Scientist: The target is the bacterial carbon storage regulator, CsrA.

Target sequence: MQTEKITVRQPESGKTLEVVVLSKRADHIEVVIGEGVHSVKCDLSPSRNGLLYVGKVMGREIIYERSREQVQADIDRLNPLLRESKRR

Starting minibinder sequence: SNYAKAKIDPKYFGRYLSRIKELLRRQSMLDAGAPDYARTKRKFDKLKRVVDFFLSDAQIEVLVNEALQ

This is the structural model for those sequences.
Amino acid sequence: MQTEKITVRQPESGKTLEVVVLSKRADHIEVVIGEGVHSVKCDLSPSRNGLLYVGKVMGREIIYERSREQVQADIDRLNPLLRESKRR
Amino acid sequence: SNYAKAKIDPKYFGRYLSRIKELLRRQSMLDAGAPDYARTKRKFDKLKRVVDFFLSDAQIEVLVNEALQ
């Protein structure tokens, strides 16, 4: 099983962090911050205009700067069944 | 005052602080050339990236100094 990572940003500070994707759908992305038993899950939902994803973790707002369409394309590229179907 | 910026909520960060203290203690007991030292340093660096995301350098320095007491 492949481990996917994405970069999230805290807009107020400009800081970024690489996080592990637990699940990735166009309407909802779950990520894990940290490792092991002390990891924290964060839910990311699309912004109203679909240009980014927004979540909240440990009292801080974070964003994933990728559009809903781009995430759908990521899902299609990472799914072998969809890639096989898309070829034909 | 910088009390708001220096305040660290132990509900969110106490577990990370305990682990930073443990990793720093392990590093102090290992030779720098040992394989376990490199592995311990990688774990510390990863954890520090998470803490750096949420806390300022000044807050982290205060916590690390307190952990080393």

Colleague: Every structure and change in binding we discuss is predicted, not measured.

Scientist: Do V50A, F53V and L55P make this binder stickier to the target?

Colleague: No, it's predicted to be less sticky. In the parent sequence, the best so far, F53 on helix 3 lies against target R9, Q10, K15, T16, L17 and I62, while V50 only grazes the target. Valine would cover less than F53, and proline may disturb loop residue L55's backbone hydrogen bond to target K15. This design has no reliable pose, so both ideas are inferences.

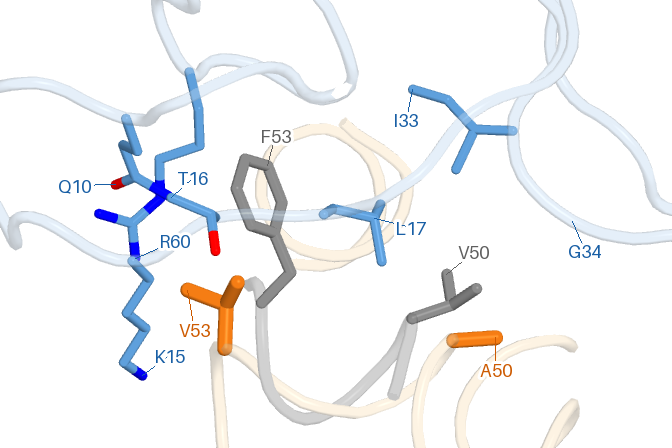
F53V and V50A overlaid on the parent's pose near target Q10, L17 and I33, with old side chains gray, new ones orange and target residues blue. Only one of the repeated predictions is pictured each time, with dashes for its possible hydrogen bonds; some don't hold up in repeat predictions, and the text doesn't count them.

Scientist: Do Y12F and F53I leave binding intact?

Colleague: No, they're expected to impair it. Y12, on helix 2 against target M58, loses its hydroxyl, and position 53 loses its flat ring. No trustworthy pose emerges, but hydrophobicity alone may not suffice at 53.

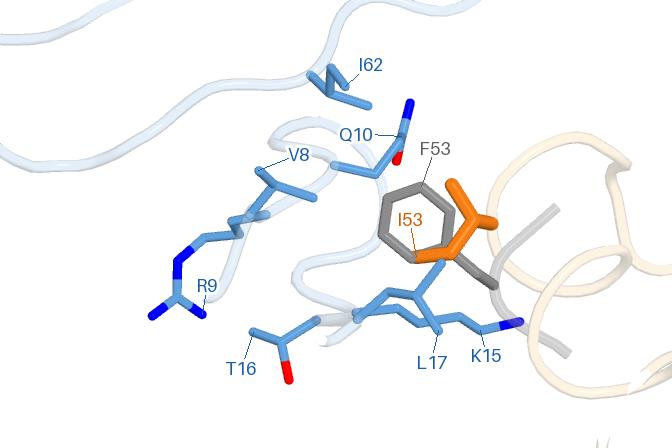
F53I beside target Q10, L17 and I62.

Scientist: How's binding affected by T40I, K46A and F54L?

Colleague: It isn't, really, in the prediction, so the parent stays. Position 40 has no lasting contact either way, and A46 gives up a salt bridge to target E35. L54 still touches target I33, V57 and M58 and keeps its backbone bond to R60. The binder shifts, gaining contact with target V8 and G34 but losing L55's backbone bond, so gains may offset losses.

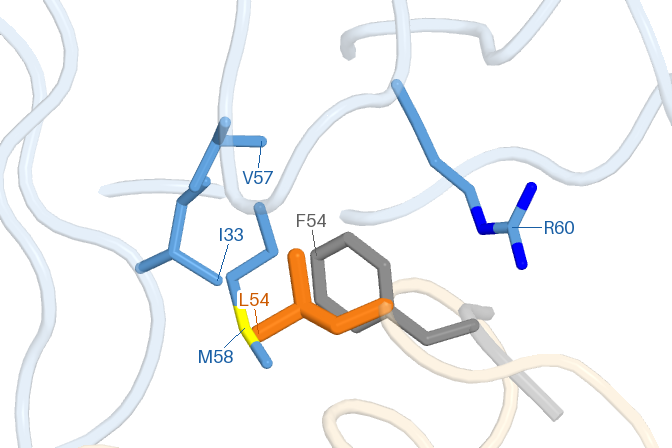
F54L beside target I33, V57, M58 and R60.

Scientist: If the binder carried Y12F, R15H and F53S, would its binding get stronger?

Colleague: No, it's predicted to weaken instead. The parent's R15 rests on target H38, and the new contacts are uncertain. Small, polar serine probably can't replace F53's broad surface, though the other swaps may contribute.

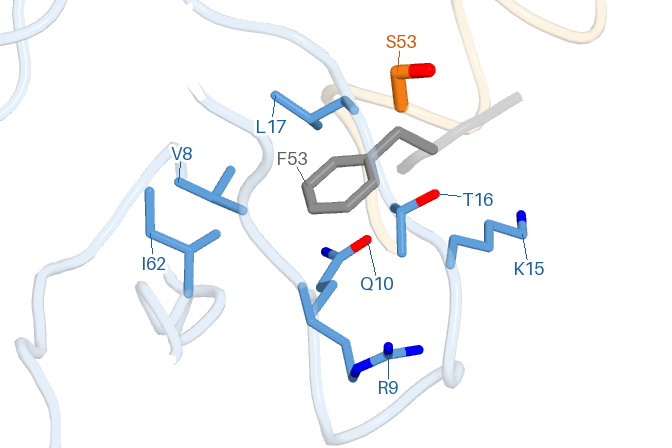
F53S beside target R9, Q10 and L17.

Scientist: Do K46Q, F53E and S56Y make it stickier?

Colleague: No, less sticky in the model, with no dependable pose. Glutamine removes the charge that pairs with target E35, and tyrosine adds bulk near target K15. Glutamate at 53 would put a charge beside the target's hydrophobic L17 and I62, which is probably costly.

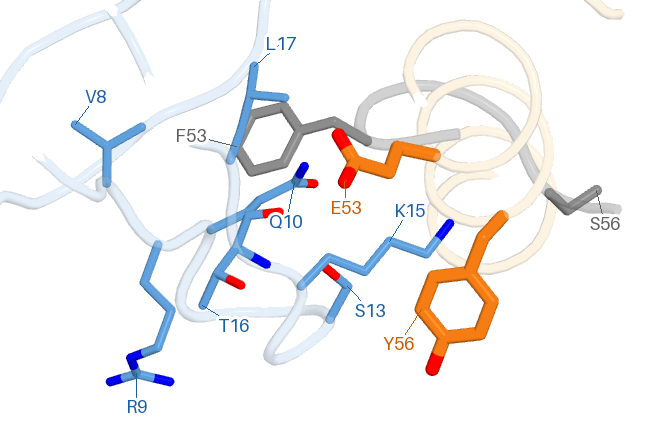
F53E and S56Y overlaid on the parent's pose near target S13, K15 and L17.

Scientist: Do R15Q, F54S and Q59E leave binding intact?

Colleague: Yes, and they greatly improve predicted binding, so this becomes the parent sequence. Position 15 moves from target H38 to M58, and E59 on helix 4 gains a salt bridge to target R60. S54 sheds the ring's packing but keeps its backbone bond to that arginine.

In the shifted pose, binder K7 pairs with target E12, binder Y12 reaches target G59, and binder Y16 hydrogen-bonds to target M58's backbone, although F53 loses its backbone bond to target Q10. A smaller residue at 54 may permit this reseating, but no swap is isolated.

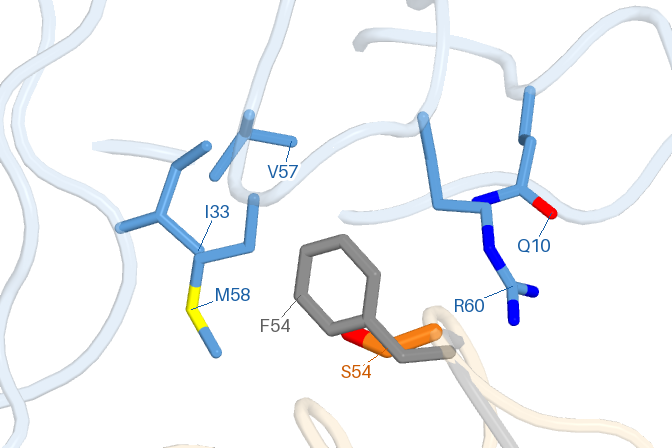
F54S beside target I33, V57, M58 and R60.

Scientist: How's binding affected by R19S and S54F?

Colleague: Very negatively, the prediction says. The parent's R19, on helix 2, lies against target H38 and M58 and hydrogen-bonds to H38's backbone; serine loses all that. F54 regains some packing, but the binder moves, giving up Y12's contacts and K7's salt bridge. K7 gains a backbone bond to target R60, yet sits near its like charge.

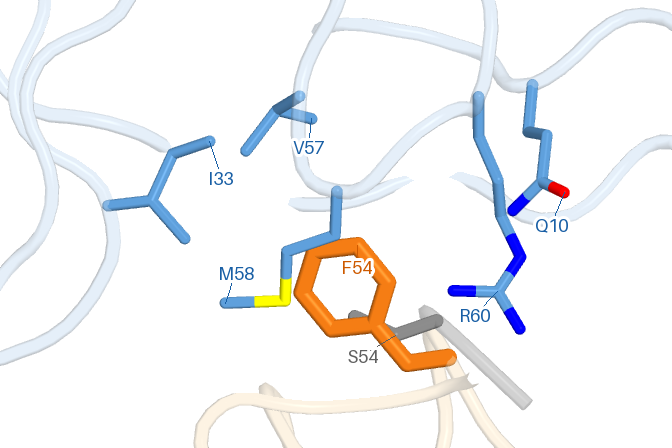
S54F beside target V57, M58 and R60.

Scientist: With K7A, L55F and E59A, would binding get stronger?

Colleague: No, it's expected to weaken sharply. Alanines can't form the salt bridges to target E12 and R60, a plausible cause. Without a credible pose, the larger side chain at 55 is hard to judge.

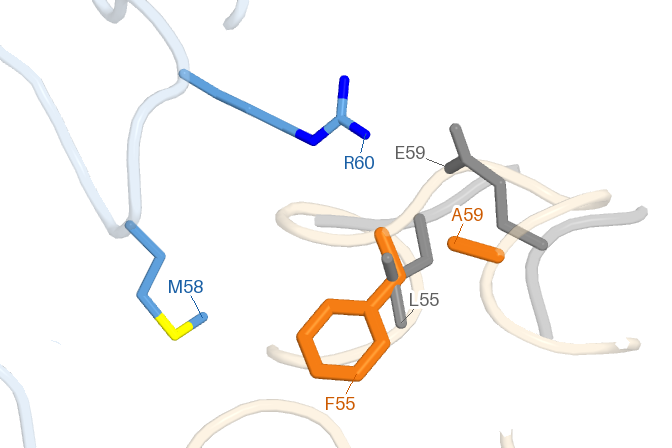
L55F and E59A with target M58 and R60.

Scientist: Do E22D and K46A make the binder stickier?

Colleague: Yes, it's predicted to be stickier, and both swaps join the parent sequence. On helix 2, E22 simply leans on target H38, whereas the shorter D22 also hydrogen-bonds to it. Binder K7 adds a backbone bond to target R60. These gains may outweigh losing K46's salt bridge to target E35.

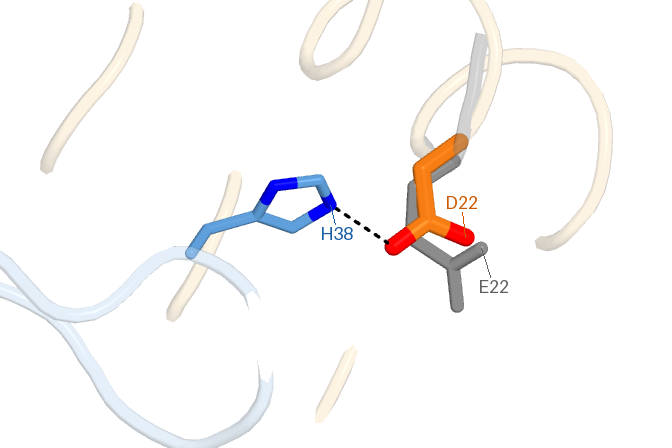
E22D beside target H38.

Scientist: Does binding survive R19I and F53E intact?

Colleague: No, computed binding is badly impaired, and the binder can't be placed reliably. Isoleucine's side chain can't hydrogen-bond to target H38, and glutamate again seems ill-suited to the patch under F53.

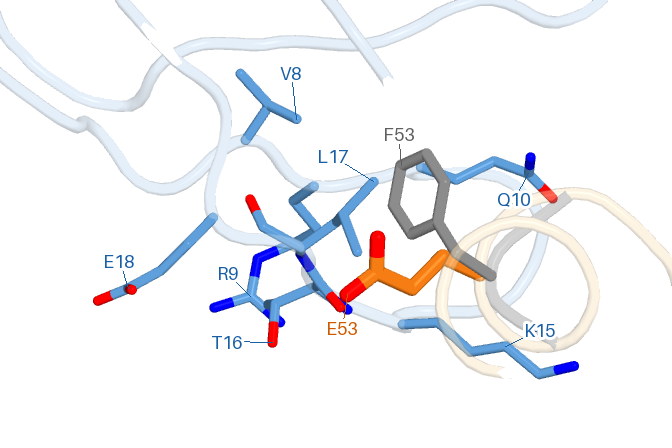
F53E overlaid on the parent's pose near target Q10, T16 and L17.

Scientist: How do Q15R and R19Y affect binding?

Colleague: Negatively, in the model. R15 still touches target M58, and Y19 keeps arginine's packing and its bond to target H38's backbone. Binder K7 loses its backbone bond to target R60, but contacts at the swapped positions don't explain the drop.

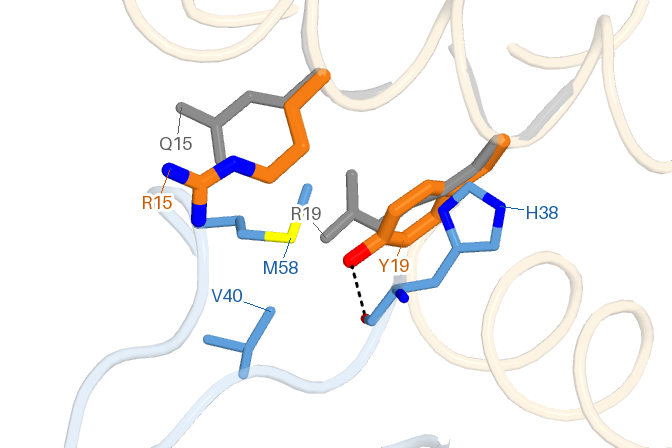
R19Y and Q15R beside target H38, V40 and M58.

Scientist: If it carried R19I and A38K, would it bind more strongly?

Colleague: No, predicted binding is far weaker. Binder position 38 makes no stable contact before or after. I19 stays against target H38 and M58 but loses the hydrogen bond, and K7's backbone bond goes too. That suggests packing alone isn't enough at 19.

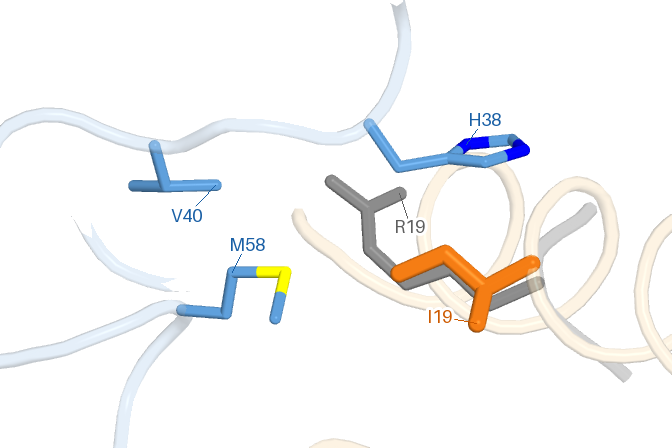
R19I beside target H38, V40 and M58.

Scientist: Is it stickier with D9Y, R19L and E59D?

Colleague: No, it's modelled as much less sticky. Loop position 9 only skims the target either way, and D59 keeps the salt bridge to target R60. L19 touches target H38 but loses the hydrogen bond and the M58 contact. K7's bonds and Y12's contact with target G59 also go, so the damage may be spread out.

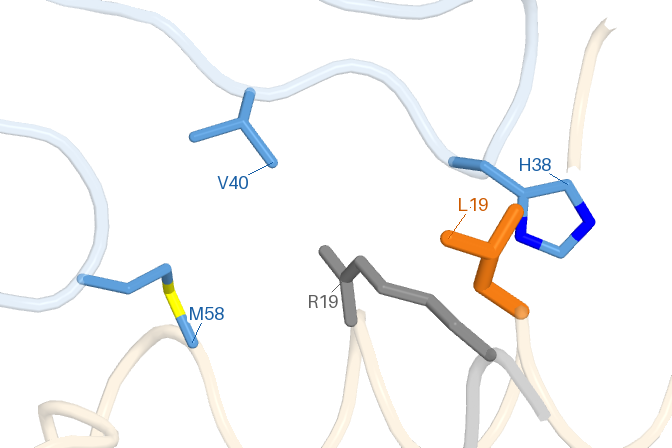
R19L beside target H38, V40 and M58.

Scientist: Do Q15F, A46V and F53N leave binding intact?

Colleague: No, they're predicted to impair it severely. The first two add bulk near target M58 and E35, while asparagine replaces F53's ring with a small polar amide. I suspect the lost ring, but there's no firm pose to check.

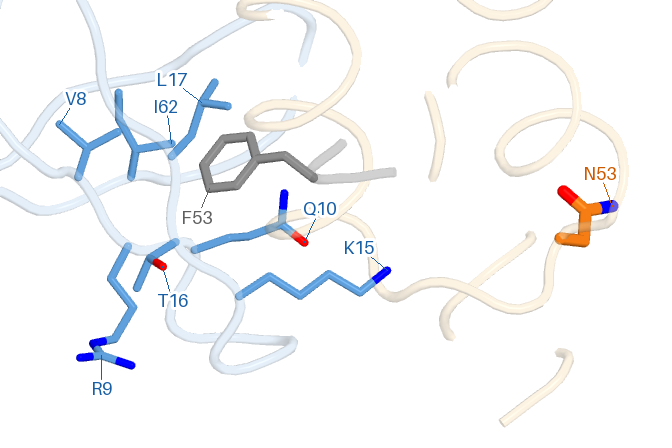
F53N overlaid on the parent's pose near target Q10, L17 and I62.

Scientist: How's binding affected by R42H, A46R and F53L?

Colleague: Very negatively, as computed, even though R46 restores the salt bridge to target E35. Position 42 has no persistent contact either way. L53 reaches only target T16 and L17, and the shifted binder loses K7's salt bridge and L55's backbone bond. Leucine seemingly can't span the patch that phenylalanine covers.

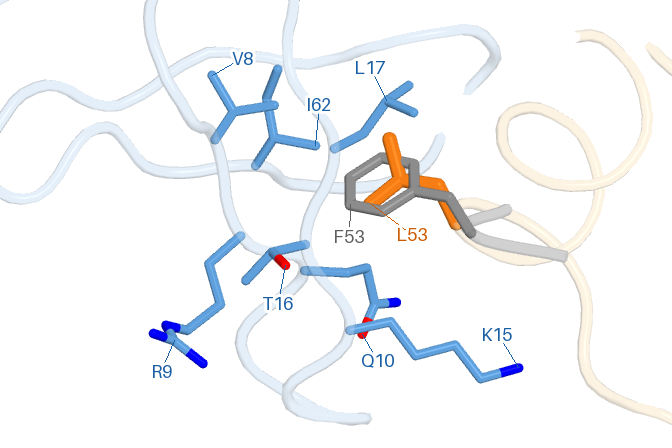
F53L beside target Q10, T16, L17 and I62.

Scientist: Would Y16S, S54Y and S56A strengthen binding?

Colleague: No, it's expected to weaken greatly, and the pose is unresolved. Serine at 16 is probably too short to reach target M58, and tyrosine returns bulk to 54. S56 only brushes target K15, making that swap a less likely cause.

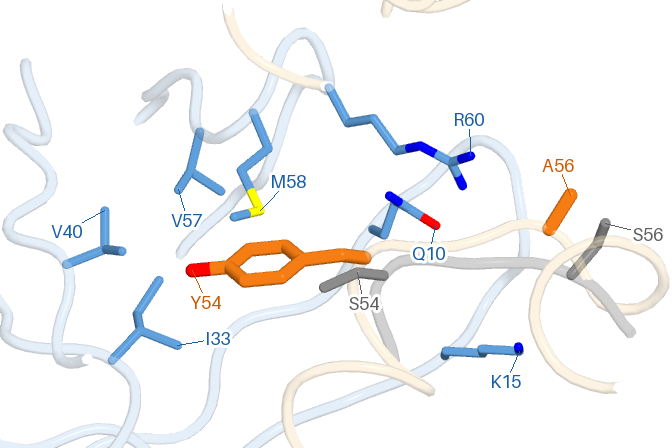
S54Y and S56A near target K15, V57, M58 and R60.

Scientist: Do I8L and S56Y make it stickier?

Colleague: No, far less sticky by prediction, with no convincing pose. In the parent, these loop residues just graze target R60 and K15, respectively, so their contacts don't explain so large a loss.

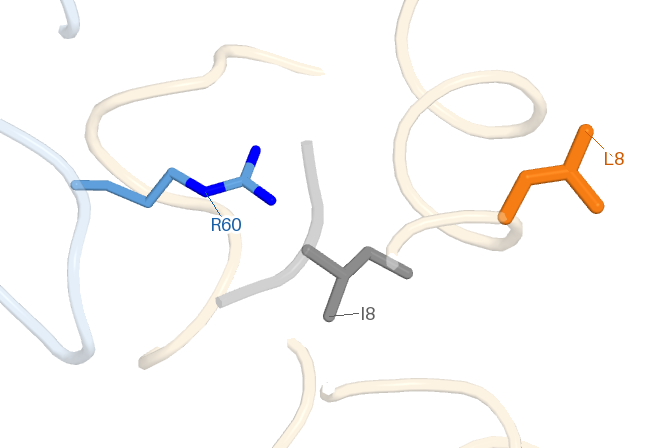
I8L overlaid on the parent's pose near target R60.

Scientist: Do Y16F, R19G and A46G leave binding intact?

Colleague: No, modelled binding suffers heavily. F16 still touches target M58 but lacks the hydroxyl that bonds to its backbone, and G19 hardly reaches target H38. K7's backbone bond and Y12's contact with target G59 disappear as well. The glycines may also loosen their helices.

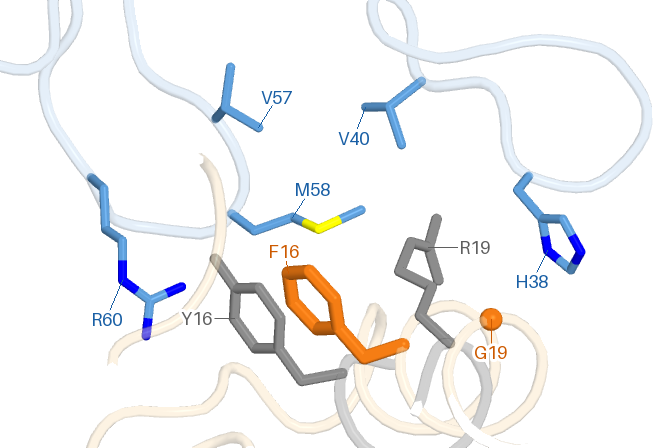
Y16F and R19G near target H38, V57 and M58.

Scientist: Which design is best overall?

Colleague: The one carrying R15Q, E22D, K46A, F54S and Q59E. It's predicted to bind far better than the start, with a confidently modelled interface.

Its sequence: SNYAKAKIDPKYFGQYLSRIKDLLRRQSMLDAGAPDYARTKRKFDALKRVVDFSLSDAEIEVLVNEALQ

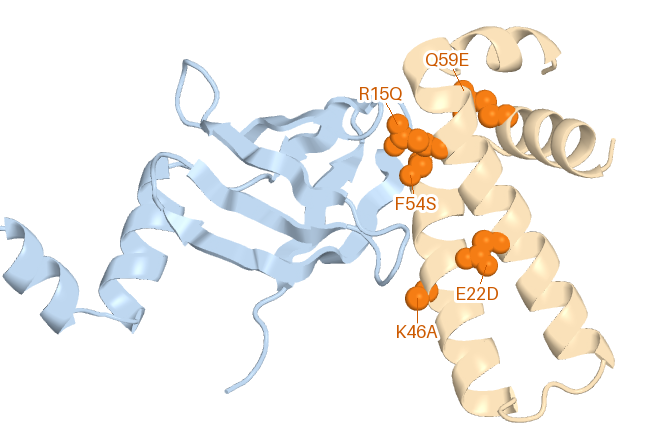
The whole final complex, with the target pale blue, the binder pale orange and side chains that differ from the start as orange spheres.

Scientist: So what does this target want from a binder?

Colleague: The swaps come in groups, so individual roles are inferred. The predictions favor phenylalanine at 53, spread over the target's strands around Q10, L17 and I62, with binder D52 and L55 making backbone bonds to target K15. Beside it, they favor a small serine at 54.

On helix 2, they favor side chains that both pack and hydrogen-bond: Y16 at target M58, and R19 and D22 at target H38, supported by packing from Y12 and Q15. Binder K7 and E59 supply charges opposite to target E12 and R60, whereas the salt bridge to target E35 looks dispensable.

The predictions argue against aliphatic, small polar or charged replacements at 53, replacing arginine at 19, removing the hydroxyl at 16, neutralizing 7 and 59 together, and putting bulky rings at 54 or 56.